The starting design is a 67-residue minibinder with two helices, and it has no reliably modeled position on its target, the medium/long-chain acyl-CoA thioesterase YigI from Pseudomonadota.

Target sequence: MRQSRHSDSLKFEPSDPNFARRVREAFAGHAMLASLGVEFCRIEPGFCELQLPYREDISQNHGYFNGGAIATLADVSGGFAGWSLLPEGMWIVTVEYKTNIVAPGRGERLIGRGRVVRAGRSLTTTEIEILAVENGRETLCATALQTLMAVQAQPLKGTP

Starting binder: MTPEERYQQALRQFLSEHENYKDKLIALNEGLYDGKTSEAEIARLAQLLSDAAVAMVAALVVLIAES

The two are predicted to dock like this:
Amino acid sequence: MRQSRHSDSLKFEPSDPNFARRVREAFAGHAMLASLGVEFCRIEPGFCELQLPYREDISQNHGYFNGGAIATLADVSGGFAGWSLLPEGMWIVTVEYKTNIVAPGRGERLIGRGRVVRAGRSLTTTEIEILAVENGRETLCATALQTLMAVQAQPLKGTP
Amino acid sequence: MTPEERYQQALRQFLSEHENYKDKLIALNEGLYDGKTSEAEIARLAQLLSDAAVAMVAALVVLIAES
Repeated sequence: MRQSRHSDSLKFEPSDPNFARRVREAFAGHAMLASLGVEFCRIEPGFCELQLPYREDISQNHGYFNGGAIATLADVSGGFAGWSLLPEGMWIVTVEYKTNIVAPGRGERLIGRGRVVRAGRSLTTTEIEILAVENGRETLCATALQTLMAVQAQPLKGTP
Repeated sequence: MTPEERYQQALRQFLSEHENYKDKLIALNEGLYDGKTSEAEIARLAQLLSDAAVAMVAALVVLIAES
């Protein structure tokens, strides 16, 4: 449970009462996330938390998470956060996102927390924090801002 | 200031610029899809976003230099 309403700036109502099941099923079928070893943690309307345990085969030469792994975690956690608010039958695609790596991605895992900050008619803006966990201590590793677009009529395979 | 204090100050500055960039991104996205925003206003919003991006990148470069 989150802290008080004053520490949670946005509150959303889901359009689809089955949003959590839909997101979990999409996550379970996501081959890229499975290949990277991403683990599902939490989904709420407009919020998604995922984690990525460290593995040598997805690291850089110096024991750091690859910048691409950081970006993938940001994209998908923000994408699921945004998709959780859409009605049944709607899909979501990433239009653009920008990651800002503010500290090395080092430790036993990364945590990605994606949160919708504006749910527009066609465009949704999300904000993502990537935390590095080293020796049990969380530190901010990256921030990201992401624009998502809702689409209808055809499913988009591999969409967070 | 200590090295840690310099880092934390730079981080606060970066996060401030990140918030400003976020506001400009939201404004541009709303203008692009509301159906009522003139081309001139879209250009103004795009320039504000560009200025915010420059400020945010400058703050990030300083932050990385302090890490």

Every structure and binding outcome here is computed, not measured. Each round makes substitutions in the parent, the best binder so far.

## Round 1: E30R/M56I

Binder E30 lies in helix 1 and M56 in helix 2, neither with assignable contacts. Is E30R/M56I bad news for binding?

Yes, predicted binding suffers. The variant cannot be placed reliably either, so contacts offer no explanation.

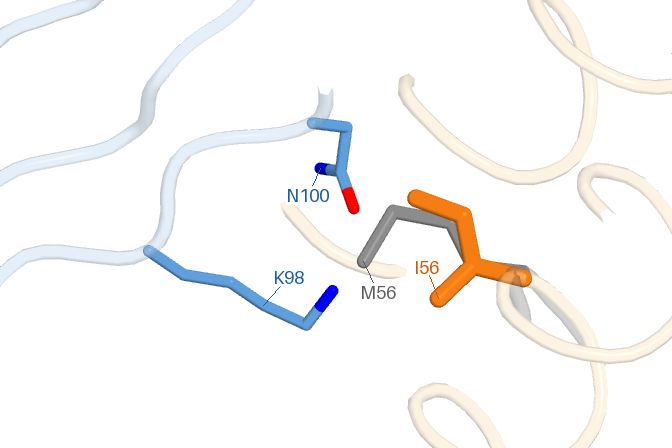
M56I near target K98 and N100, with the old side chain gray, the new one orange and target residues blue. In every panel, a dashed line is a polar contact in that particular model; only those that persist from model to model count as bonds in the text.

## Round 2: F14R

Binder F14 is a helix 1 aromatic whose partners are uncertain. Does F14R hurt or help?

It hurts, by prediction. Trading a hydrophobic ring for a charge may cost packing, but there is no dependable pose to check this against.

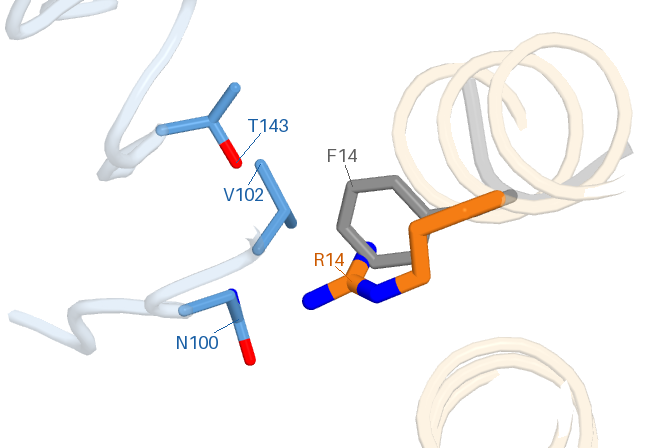
F14R near target N100, V102 and T143.

## Round 3: L60A

Binder L60, in helix 2, also lacks defined contacts. Would L60A make a stronger or a weaker candidate?

Far stronger, the prediction says, and it becomes the parent. The binder now settles against the target's strands and loops, with A60 just grazing target V102. Leucine probably took up too much room for the helix to sit close.

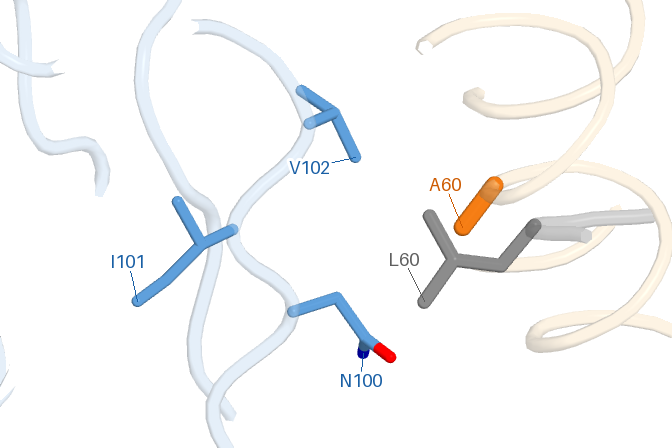
L60A near target N100, I101 and V102.

## Round 4: H18V/I64L

In helix 1, H18 hydrogen-bonds to target R5, E127 and T143 and rests against L145. In helix 2, I64 contacts target V102. With H18V/I64L, is binding predicted to drop?

Yes, steeply, and the pose becomes uncertain. Valine cannot make histidine's side-chain hydrogen bonds, a likely cause, though I64L may contribute.

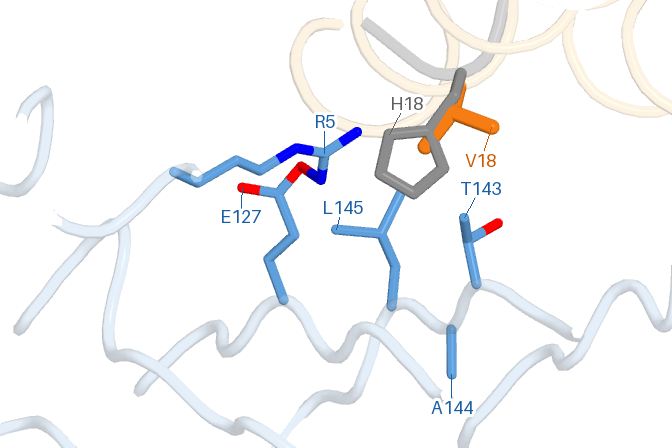
H18V, laid onto the parent's pose, near target R5, E127, T143 and L145.

## Round 5: Y33D

Y33, in helix 1, hydrogen-bonds to target R121 and leans on R121 and S122. Does Y33D spell trouble?

No, predicted binding rises sharply, and Y33D is carried forward. Aspartate hydrogen-bonds to the backbone of target R121, S122 and L123, and to the S122 side chain. A short carboxylate suits a loop's backbone amides and may seat the helix more closely. Binder L25, I26 and E30 gain packing against target L145, V117 and R118, respectively, although binder M56 leaves target K98.

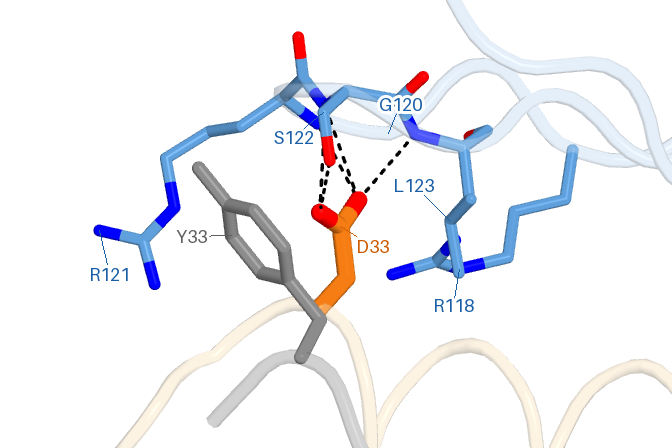
Y33D near target R121, S122 and L123.

## Round 6: I26L/N29F

Along helix 1, I26 touches target V117, R118 and T125, while N29 meets target L123 and hydrogen-bonds to T125 and T147. Does I26L/N29F help or hurt?

It hurts predicted binding badly. F29 lies against target L123 and T147 without either hydrogen bond, L26 loses target V117, and binder K22 and L25 shed contacts. The ring may prop the helix away, but the two substitutions are not tested separately.

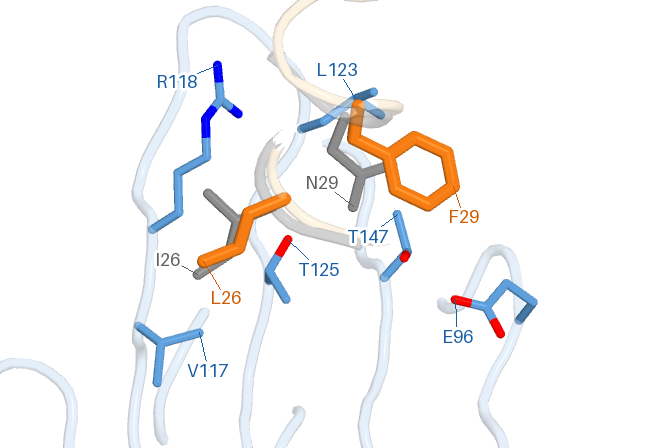
I26L/N29F near target V117, L123, T125 and T147.

## Round 7: E19D/D33G

In helix 1, E19 forms a salt bridge with target R5 near the like-charged E127, and D33 holds the target's R121 loop. Is E19D/D33G a stronger or a weaker candidate?

Much weaker, as modeled. D19 keeps the same charged neighbors, whereas G33 only brushes target S122 and L123. Losing the loop hydrogen bonds seems the likelier cause, and glycine also tends to destabilize helices.

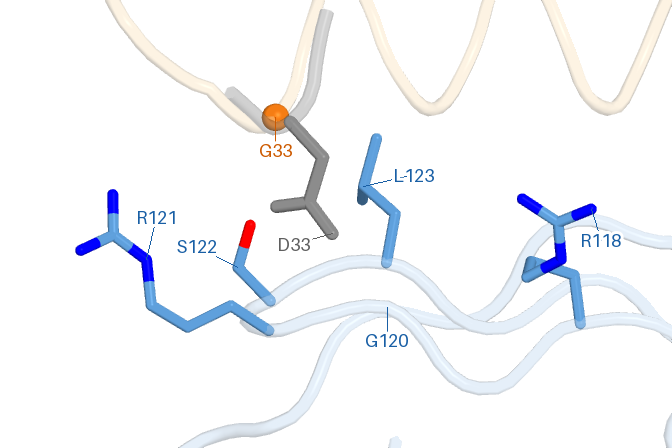
D33G near target R121, S122 and L123.

## Round 8: K22E

K22, in helix 1, lies across target V117 and L145 and forms a salt bridge with E127. Given K22E, should we expect binding to fall?

Yes, it is predicted to fall a long way, and no dependable pose remains. Reversing the charge probably turns attraction to target E127 into repulsion.

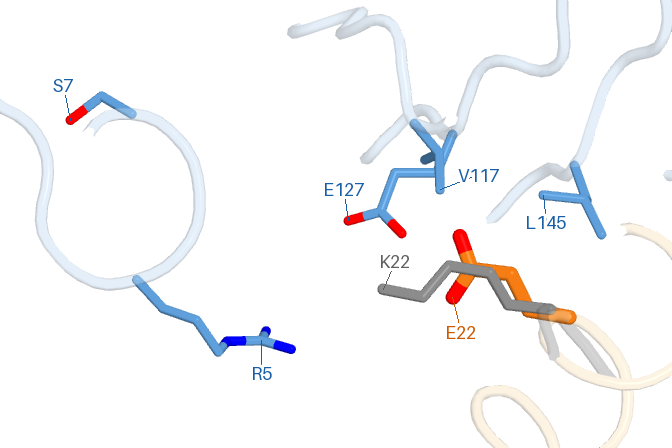
K22E near target V117, E127 and L145.

## Round 9: E30A

E30, in helix 1, rests against target R118 and forms a salt bridge with it. Is E30A bad news?

No, the prediction is about neutral, and the parent stays. A30 still touches target R118, while binder L32 and D33 pick up target L123 and G120, respectively. The bridge apparently adds little, as is common when water competes for the charges.

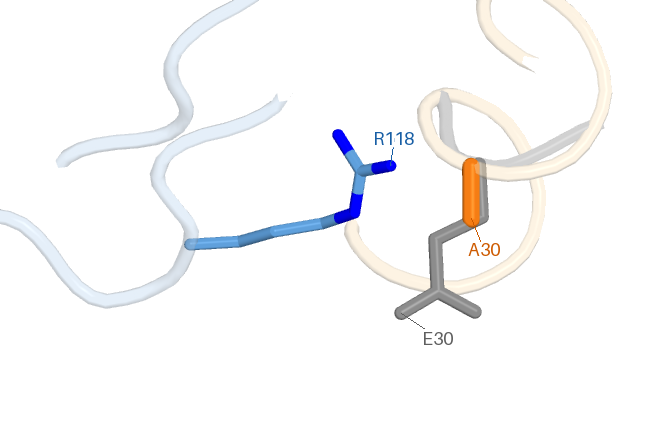
E30A near target R118.

## Round 10: D34W

D34, in helix 1, makes only glancing contact with target R121. Will D34W hurt or help?

It hurts greatly in the model, leaving the binder's placement unclear. So slight a contact does not explain this, though an acid may suit the arginine-bearing loop better than a bulky ring does.

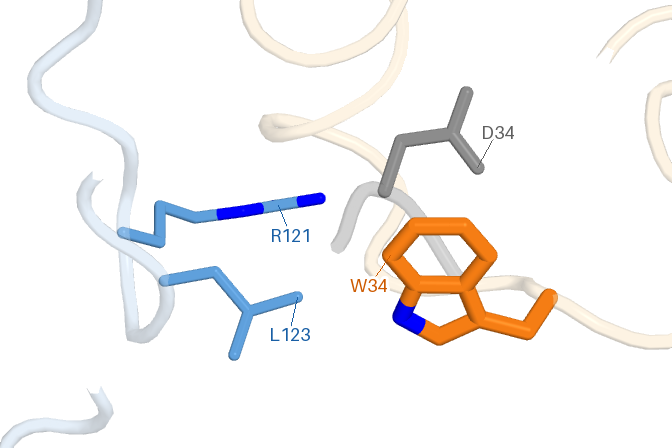
D34W, laid onto the parent's pose, near target R121 and L123.

## Round 11: N29Y

Binder N29 offers its amide to target T125 and T147. Would N29Y bind more strongly or more weakly?

Far more weakly, by prediction. Y29 contacts target L123 and T147, but its hydroxyl replaces neither hydrogen bond, and binder D33 loses its bond to the target L123 backbone. As with phenylalanine, a ring seems ill suited to this small polar site.

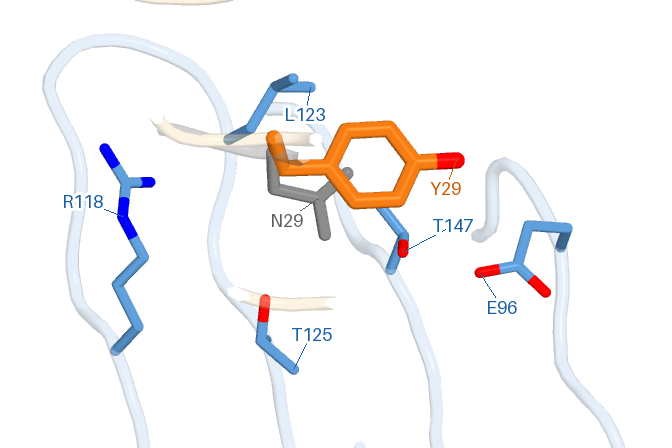
N29Y near target L123, T125 and T147.

## Round 12: I26V

Binder I26 sits against target V117, R118 and T125. Suppose I26V is introduced: does predicted binding drop?

No, it stays about level, and the parent is kept. V26 retains target R118 and T125 but loses V117, and binder S67 slips off target A103. A smaller branched side chain appears to supply enough packing.

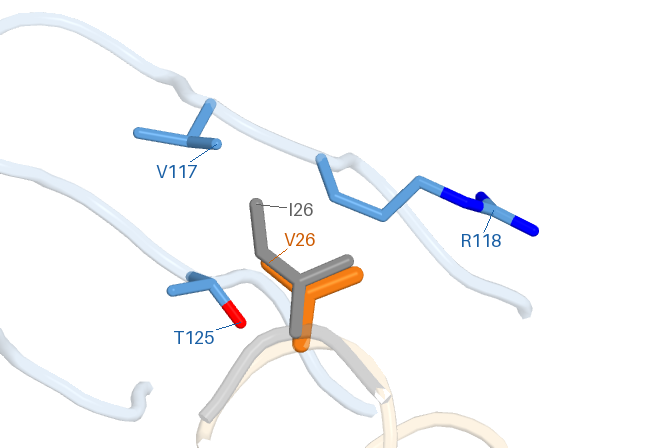
I26V near target V117, R118 and T125.

## Round 13: V57D/I64Y

In helix 2, V57 scarcely reaches target K98 and N100, and I64 rests on target V102. Is V57D/I64Y a setback?

No, predicted binding improves, and both substitutions join the parent. D57 forms a salt bridge with target K98 and a hydrogen bond to N100. Y64 spreads over target I101 through P104, with a backbone-to-backbone hydrogen bond to V102. Binder A53, M56 and A60 also gain packing. Charge pairing and broader coverage both plausibly help, so neither substitution gets sole credit.

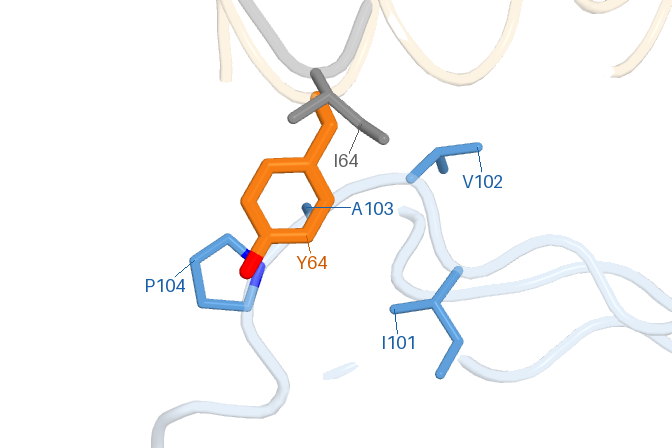
I64Y near target I101, V102, A103 and P104.

## Round 14: F14Y/D34F

In helix 1, F14 nestles against target N100, V102 and T143, while D34 skims target R121. Does F14Y/D34F help or hurt?

It hurts computed binding severely, and the pose is no longer reliable. The added hydroxyl may fit poorly, or a ring at binder position 34 may be costly, as with D34W.

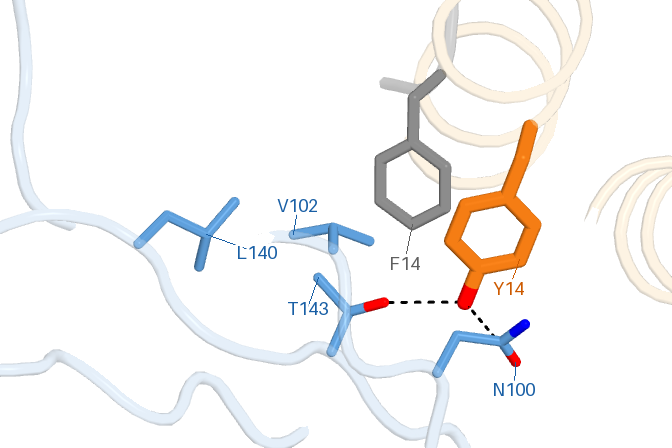
F14Y near target N100, V102, L140 and T143.

## Round 15: L25Q/A60L

L25, in helix 1, contacts target T125 and L145, and A60, in helix 2, contacts target N100. Does L25Q/A60L give a stronger or a weaker candidate?

A far weaker one, the model suggests. Both new residues make only marginal contact, and binder H18 loses its hydrogen bond to target E127. Restoring L60 probably brings back crowding, while glutamine may also weaken hydrophobic packing.

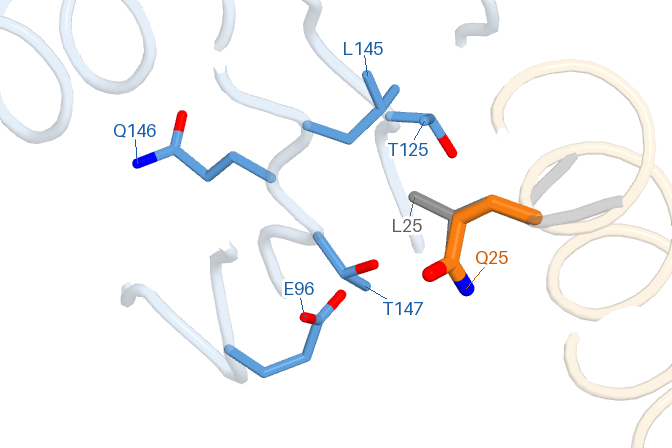
L25Q near target E96, T125, L145 and T147.

## Round 16: L25E/E30K

Binder L25 covers target T125 and L145, and binder E30 pairs with target R118. With L25E/E30K, is binding expected to decline?

Yes, it is predicted to drop. E25 gains a hydrogen bond to target T147, but loses L145 and sits near the like-charged E96. K30 touches target R118 without a salt bridge. Since E30A is tolerated, losing that bridge is an unlikely cause, but either new charge could be unfavorable.

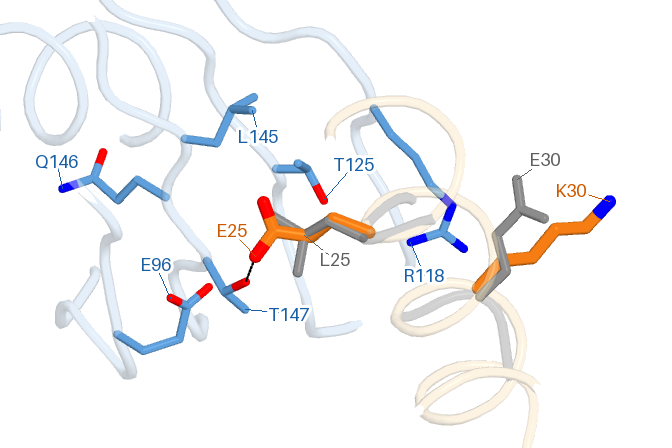
L25E/E30K near target E96, R118, L145 and T147.

## What this target wants

The best design overall comes from round 13. It carries Y33D/V57D/L60A/I64Y, has a confidently modeled interface, and is predicted to bind far better than the start.

Final binder: MTPEERYQQALRQFLSEHENYKDKLIALNEGLDDGKTSEAEIARLAQLLSDAAVAMDAAAVVLYAES

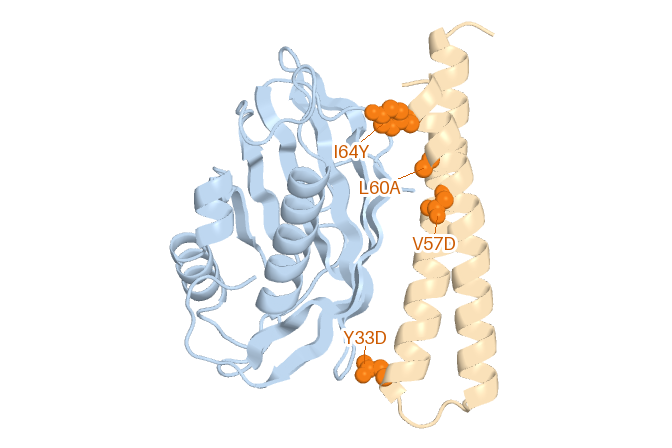
The final complex, with the target pale blue, the binder pale orange and side chains that differ from the start as orange spheres.

On binder helix 1, the predictions favor closely matched polar groups: aspartate at 33 for the target's R121 loop, a small amide at 29 for target T125 and T147, and a positive charge at 22 for target E127. Less directly, they support histidine at 18 and hydrophobic side chains at 14 and 25. Position 26 tolerates valine, and 30 tolerates alanine.

On helix 2, they favor a small residue at 60, along with the combination of aspartate at 57 for target K98 and N100 and tyrosine at 64 for the target's V102 loop. They argue against leucine at binder position 60, aromatic rings at 29 or 34, and an acid at 22 or, less certainly, at 25.